Working through changes to a nanobody against an organic solvent tolerance-like protein

The target is an organic solvent tolerance-like N-terminal domain-containing protein from unclassified Rhodobacterales.

Target sequence: MNLGTRKVRAYGDADRFVVADNGGIYTRLRVAVSGNSVYIATATVLFRNGDAVTYQIDALIEQGTVSGAVDLPGGGRAIVHVDMLYRRRRNGKGVAVVTLQGLTA

Starting nanobody, numbered sequentially rather than by an antibody scheme: EVQLVESGGGLVQAGGSLRLSCVASGIILRDRAIAWYRQPPGNERDWVATILYGGTMYADSVKGRFTVSRDNAKNTLYLQMNSLEPEDTATYYCWDRWNDIWGQGTLVTVSS

Here is the predicted structure of the unmutated complex.
């Protein structure tokens, strides 16, 4: 499930991926990257019940690939938003496109 | 109304240290992506660092010398600058990425 797409234009950026109210229950998250590669420092997930979890990703995700999936706690959770701290590669290719994906059971 | 106010700038000798503050009102800093930028005289604003929750990132030019931290009780973001060089001379700004709100800036001058 596509939970949102953001363009990363700046070197050193942060974006909020707001998940629609009628979104599903997700057990895992991953990130698809295109255009340019992106280093992801952290992803912070706010759940519907008010809990938040910060995942230390610390990984370069190459353009044209998807990240490994991270498991969400509790066997499936409703998500309010995901905040990501990242930067695109400085290599003349410009904008990276980041798509957040939610996986169901 | 969202406001960001920087302070702590001044004149410092090369090799010295300085701590800048960014005091926020109208938002809770813990929940925001806040960045430090700097503008050297006659140049464009250049990214320095970003903090979001417990995550931080730094520009390569300041990594290892500058540290961002946060005091939630005072709703204040800090930039600790160590081992300052003349090239660090600039007006330093804090920026709320998601509201696109800038502070007024604080001038740091590093002399040789």
């Amino acid at each position: 499930m596509n939970l949102g797409t953001r363009k990363v234009r700046a070197y050193g950026d942060a974006d909020r991926f707001v998940v629609a109210d009628n979104g599903g229950i997700y057990t895992r998250l991953r990130v698809a990257v295109s255009g340019n590669s992106v280093y992801i420092a952290t992803a912070t997930v706010l759940f519907r019940n008010g809990d938040a979890v910060t995942y230390q990703i610390d990984a370069l995700i190459e353009q044209g690939t998807v990240s490994g999936a991270v498991d969400l706690p509790g066997g499936g959770r409703a998500i309010v938003h995901v905040d990501m701290l990242y930067r695109r590669r400085r290599n003349g290719k410009g904008v990276a496109v980041v798509t957040l994906q939610g996986l169901t059971a | 109304e969202v406001q960001l106010v920087e302070s702590g700038g001044g004149l410092v000798q090369a090799g010295g240290s300085l701590r800048l503050s960014c005091v926020a009102s109208g938002i809770i800093l813990r929940d925001r992506a806040i960045a430090w930028y700097r503008q050297p005289p006659g140049n464009e604003r250049d990214w320095v660092a970003t903090i979001l929750y417990g995550g931080t990132m730094y520009a390569d030019s300041v990594k290892g010398r500058f540290t961002v931290s946060r005091d939630n009780a005072k709703n204040t973001l800090y930039l600790q600058m160590n081992s300052l060089e003349p090239e660090d001379t600039a007006t330093y700004y804090c920026w709320d990425r998601w509201n696109d709100i800038w502070g007024q800036g604080t001038l740091v001058t590093v002399s040789s």

All structures are computer models, and the effects on binding are predicted from them, not measured.

Problem. The binder's Gly55, in CDR2, grazes target Thr42 and Leu85, while its Arg97, in CDR3, forms salt bridges with target Asp13 and Asp15. What does G55A/R97A do?

Solution. The modelled interaction stays about the same, so the starting design remains the current lead. Ala55 packs against target Thr42, and binder Tyr37 gains a hydrogen bond to the target's Gly12 backbone. These gains may offset the salt bridges lost from binder positions 97 and 60.

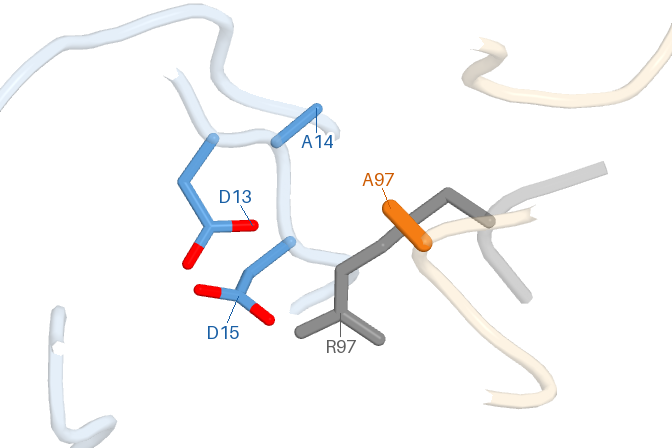
R97A, with the old side chain gray, the new one orange, and target Asp13, Ala14 and Asp15 blue. The close-ups each come from a single predicted structure, whose polar contacts are dashed; the description keeps to bonds found in a majority of the models.

Problem. Binder Leu52, in CDR2, rests against target Asp83 and Leu85. How does L52S/R97N, which also replaces the salt-bridging arginine, fare?

Solution. This variant is expected to be a far weaker binder. It has no reliable docked position, though losing nonpolar packing and charge pairing together is a plausible cause.

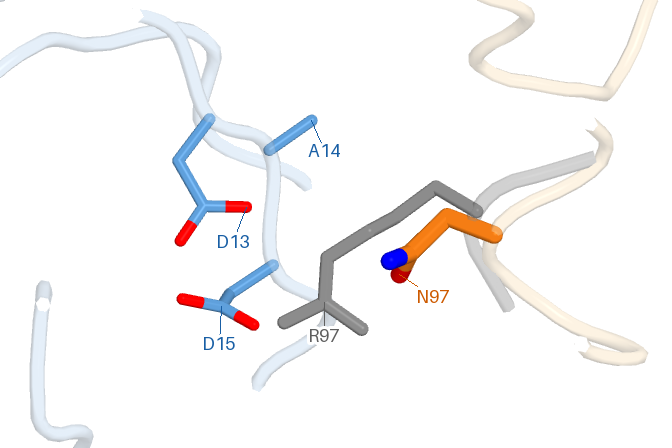
R97N, overlaid on the earlier pose, near target Asp13, Ala14 and Asp15.

Problem. The binder's Asp31, in CDR1, only brushes target Arg16. What follows from D31N?

Solution. Predicted binding is essentially unchanged, and the change is not kept. Asn31 sits just as loosely by target Arg16, so the charge here probably matters little.

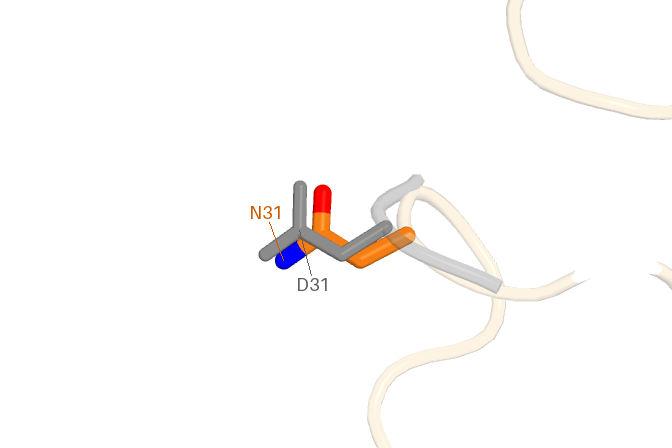
D31N, with no target residue near enough to draw.

Problem. Binder Ile28, in CDR1, has no lasting target contact, and Gly55 skims target Thr42 and Leu85. What about I28A/G55N?

Solution. The modelled interaction gets stronger, and this variant becomes the current lead. Ala28 stays out of contact, while Asn55 lies against target Thr42 and hydrogen-bonds to target Gln56. The amide's reach is a likely explanation, but neither change is tested alone.

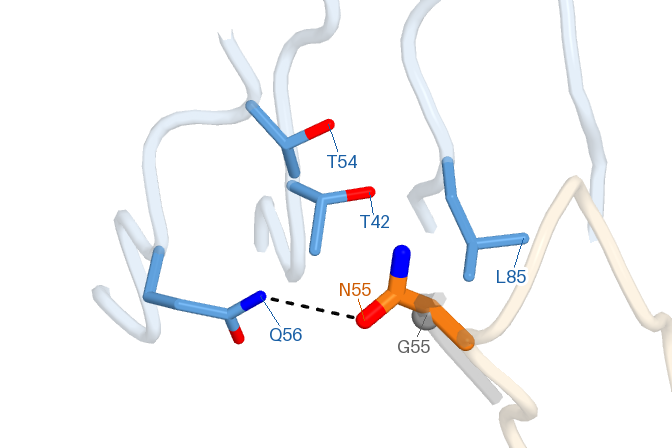
G55N among target Thr42, Thr54, Gln56 and Leu85.

Problem. In the binder's CDR2, Leu52 covers target Asp83 and Leu85, and Tyr58 makes a backbone hydrogen bond to target Arg87. What happens with L52S/Y58T?

Solution. A much weaker binder is expected. Ser52 hardly reaches target Asp83, and Thr58 hardly reaches target Arg87. Binder Asn55 and Trp98 also lose hydrogen bonds, suggesting that the smaller side chains loosen the wider interface.

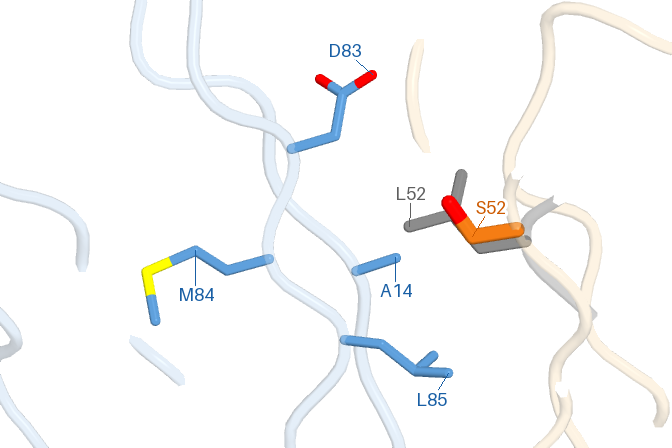
L52S beside target Ala14, Asp83, Met84 and Leu85.

Problem. Binder Arg32, in CDR1, lies near target Arg16 in the starting design but has no consistent contact in the current lead. What does R32S bring?

Solution. The variant is expected to be a stronger binder and is now the current lead. Ser32 has no consistent contact either, while binder Trp98 trades its hydrogen bond to target Ala14 for packing. Direct contacts do not explain the gain; less repulsion from target Arg16 might.

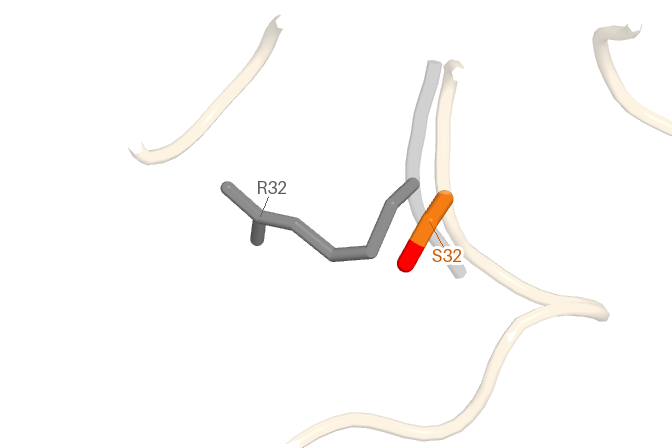
R32S, with no target residue within drawing range.

Problem. Binder Asp31 now lacks any stable target contact. How does D31N behave in this setting?

Solution. The modelled interaction holds level, and the current lead stands. Asn31 finds no partner either.

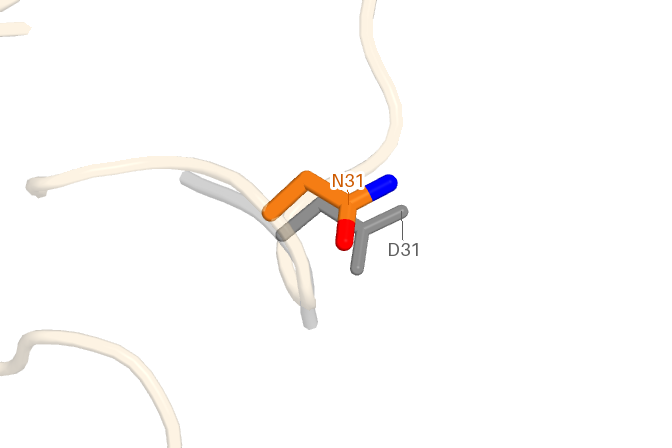
D31N, with no target residue close enough to show.

Problem. Binder Asn55 engages target Thr42 and Gln56, while Arg97 pairs with target Asp13 and Asp15 and hydrogen-bonds to the backbone of Ala14 between them. What comes of N55D/R97I?

Solution. The modelled interaction gets far weaker, and no dependable pose emerges. Adding a negative charge while removing a positive one may suit this aspartate-bearing surface poorly.

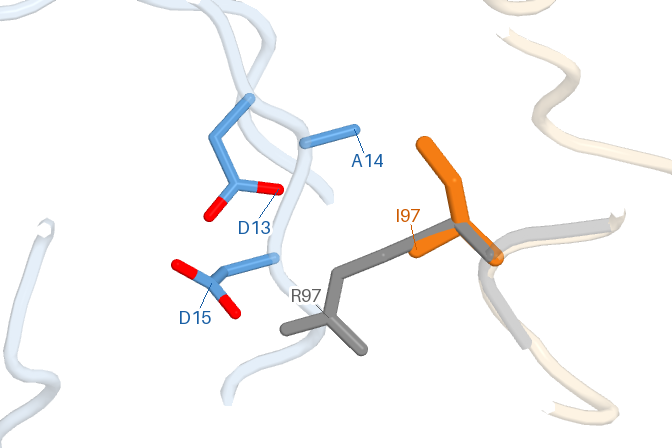
R97I, placed on the earlier pose, by target Asp13, Ala14 and Asp15.

Problem. In the binder's CDR2, Thr56 lightly touches target Leu85, and Ala59 has no regular partner. What is the effect of T56P/A59G?

Solution. The result is expected to be a weaker binder. Contacts at both positions are unchanged, but binder Met57 loses its packing against target Tyr39 and Ala41. Proline restricts a backbone and glycine frees it, so the loop may shift.

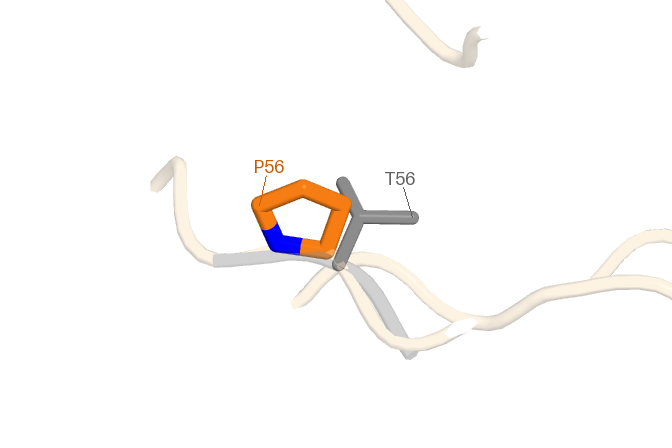
T56P, with no target residue near enough to appear.

Problem. Binder Leu52 sits on target Asp83 and Leu85, and Arg97 bridges target Asp13 and Asp15. How do the aromatic rings of L52F/R97Y perform?

Solution. A far weaker binder is predicted. Its placement is too uncertain to read contacts from, but the rings may fit poorly, and neither supplies a positive charge.

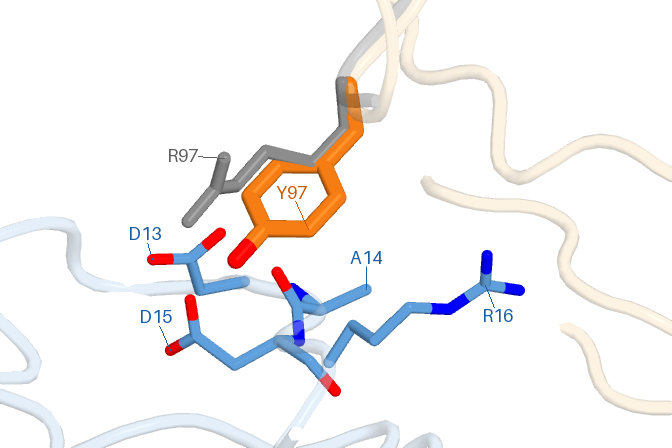
R97Y, superimposed on the earlier pose, with target Asp13, Ala14, Asp15 and Arg16.

Problem. Binder Tyr53, in CDR2, hydrogen-bonds to target Arg16 and Asp83 and leans on target Thr44 and Asp83. Tyr58 has its backbone bond to target Arg87. What does Y53T/Y58L do?

Solution. The modelled interaction gets much weaker. Thr53 only skims target Thr44 and Thr54, and Leu58 loses steady contact. Threonine has a hydroxyl but is probably too short to deliver it where tyrosine does, although either change could contribute.

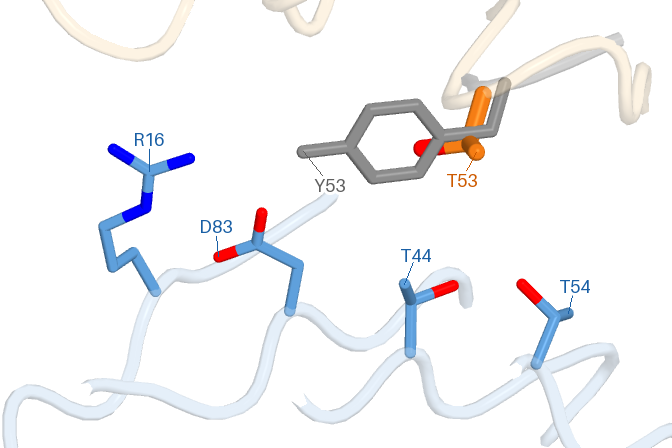
Y53T near target Arg16, Thr44, Thr54 and Asp83.

Problem. Binder Arg97 holds target Asp13, Asp15 and the Ala14 backbone. What happens with R97Q alone?

Solution. This is expected to be a much weaker binder. Gln97 hydrogen-bonds to target Asp13 and the Ala14 backbone, but the salt bridges are gone. In the current lead, neutral hydrogen bonds apparently cannot replace the charge pairing.

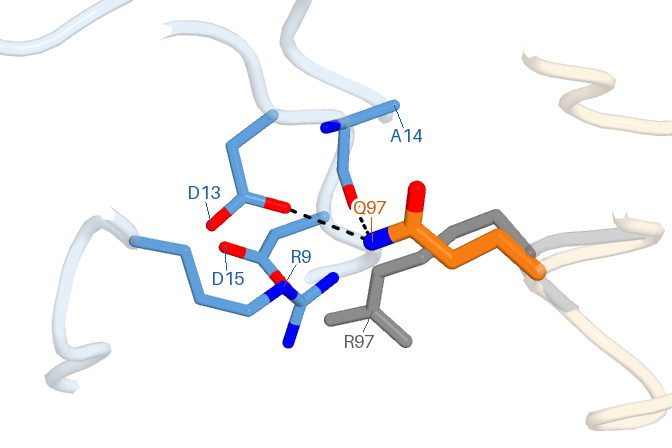
R97Q with target Arg9, Asp13, Ala14 and Asp15.

Problem. Next to the salt-bridging Arg97 in CDR3, binder Trp98 spreads over target Ala14, Asp15, Arg16 and Asp83. How does R97Y/W98H turn out?

Solution. The modelled interaction becomes far weaker, with no trustworthy binding arrangement. Losing both the charge and the broad indole ring probably leaves CDR3 poorly anchored.

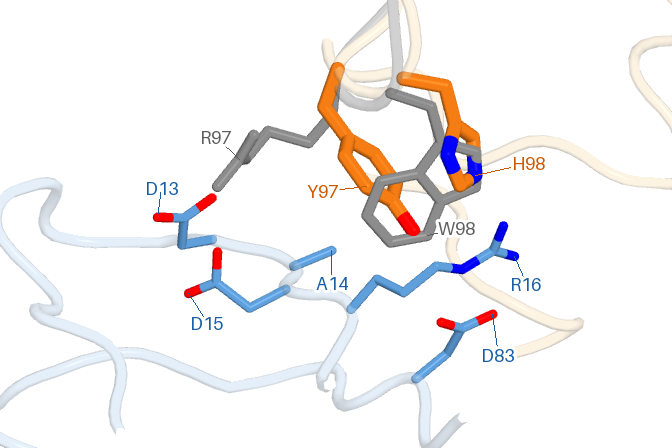
R97Y/W98H, overlaid on the earlier pose, with target Asp13, Ala14, Asp15, Arg16 and Asp83.

Problem. Binder Leu52 presses on target Asp83 and Leu85. What does switching to its isomer, L52I, do?

Solution. A weaker binder is expected. Ile52 keeps both partners, but binder Met57 slips off target Ala41. Branching closer to the backbone may disturb the loop's fit.

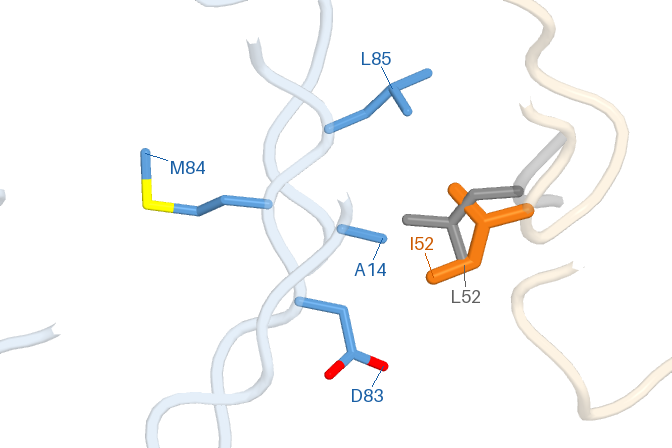
L52I against target Ala14, Asp83, Met84 and Leu85.

Problem. R97G removes the binder side chain that reaches target Asp13, Ala14 and Asp15. How does the interface respond?

Solution. The modelled interaction weakens greatly. Gly97 makes a backbone hydrogen bond to target Arg9, and binder Tyr37 and Trp95 gain contacts nearby. These seem insufficient to repay the lost salt bridges, including that between binder Asp60 and target Arg87.

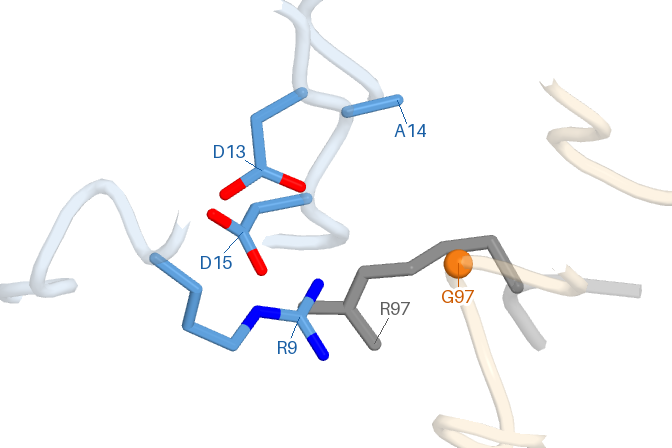
R97G beside target Arg9, Asp13, Ala14 and Asp15.

Problem. R97H puts an imidazole ring where the binder's arginine meets target Asp13 and Asp15. What is the result?

Solution. The variant is expected to be a weaker binder. His97 packs against and hydrogen-bonds to target Asp13 and Ala14, and binder Tyr37 bonds to the target's Gly12 backbone. This may cushion the loss, but the mostly neutral histidine forms no salt bridge.

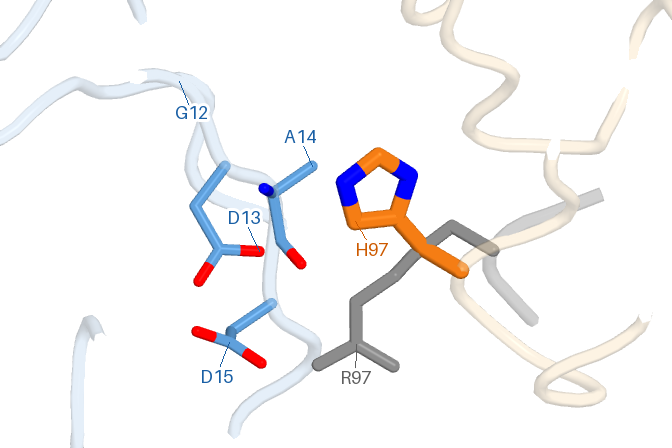
R97H alongside target Gly12, Asp13, Ala14 and Asp15.

Problem. Binder Tyr53 hydrogen-bonds to target Arg16 and Asp83, and Tyr58 has a backbone bond to target Arg87. What about Y53L/Y58H?

Solution. In the model, the interaction gets far weaker. His58 preserves the backbone bond, whereas Leu53 retains only packing against target Thr44, and binder Met57 leaves target Tyr39 and Ala41. The missing Tyr53 hydrogen bonds are a likely part of the cost.

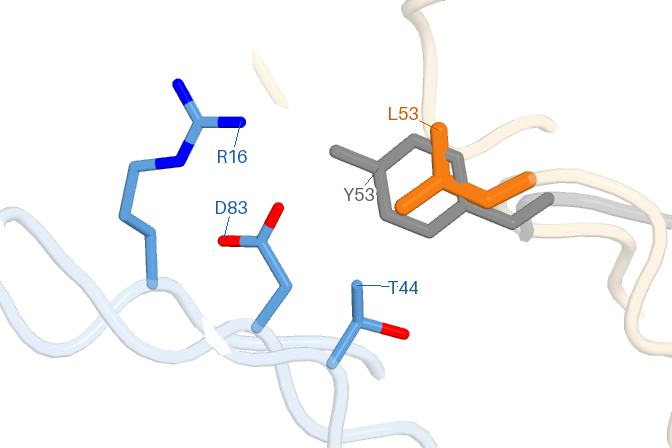
Y53L facing target Arg16, Thr44 and Asp83.

Problem. Binder Leu52 and Tyr53 both contact target Asp83. What happens when L52Y/Y53T places the tyrosine one position earlier?

Solution. The modelled interaction gets weaker. Tyr52 takes over the hydrogen bond to target Asp83 but lacks leucine's packing on target Leu85, and Thr53 makes only glancing contacts. Binder Asp46 also loses its salt bridge with target Arg90, so the relocated ring seems only a partial substitute.

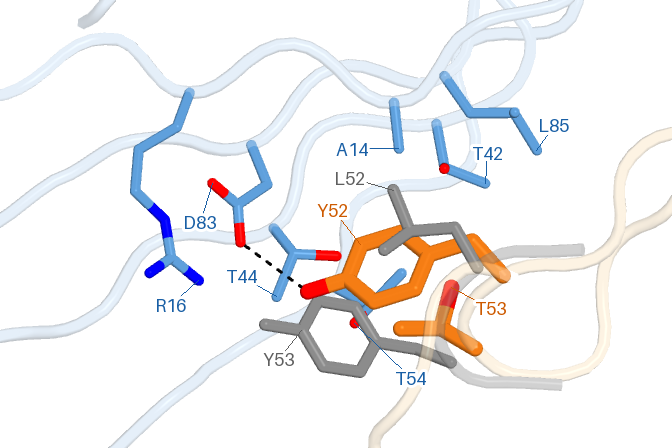
L52Y/Y53T with target Ala14, Arg16, Thr44, Asp83 and Leu85 among the residues shown.

Problem. Binder Asp31 has no stable contact, while Met57, in CDR2, lies across target Tyr39, Ala41, Leu85, Tyr86 and Arg87. How does D31N/M57L do?

Solution. It is expected to be a stronger binder and becomes the current lead. Leu57 covers the same residues, Asn31 remains uninvolved, and binder Arg97 adds packing against target Asp13. Since D31N alone is neutral, M57L probably provides the gain, perhaps because the less flexible leucine settles more readily on this largely nonpolar patch.

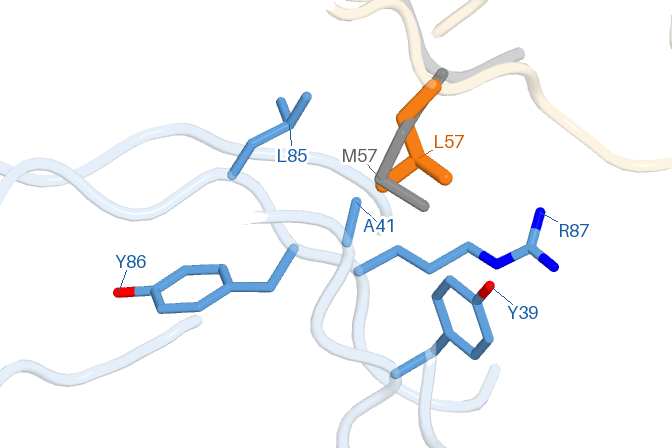
M57L amid target Tyr39, Ala41, Leu85, Tyr86 and Arg87.

The best design overall carries I28A/D31N/R32S/G55N/M57L. It is expected to be a far stronger binder than the start, and its interface is modelled with confidence.

Final sequence: EVQLVESGGGLVQAGGSLRLSCVASGIALRNSAIAWYRQPPGNERDWVATILYGNTLYADSVKGRFTVSRDNAKNTLYLQMNSLEPEDTATYYCWDRWNDIWGQGTLVTVSS

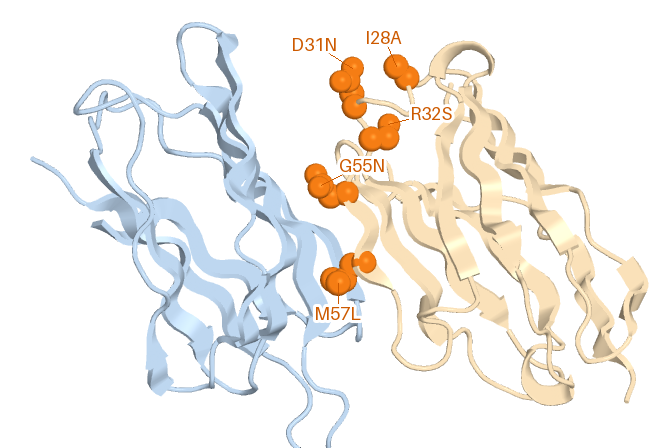
The final complex, with the target pale blue, the binder pale orange, and side chains differing from the start as orange spheres.

The predictions favor a binder that covers the target's strands with CDR2. That means leucines at 52 and 57 around target Leu85, tyrosine at 53 reaching target Arg16 and Asp83, and probably asparagine at 55 for target Gln56. In CDR3 they favor arginine at 97 for target Asp13 and Asp15, with the broad Trp98 alongside. The framework adds Trp47 on target Tyr11 and Gly12, plus Asp46 and Asp60 opposite target Arg90 and Arg87, respectively.

They disfavor arginine at binder position 32, reshaping Leu52, shortening Tyr53, and combining proline at 56 with glycine at 59. Replacing Arg97 also looks risky: only the alanine paired with G55A in the starting design escapes a predicted loss.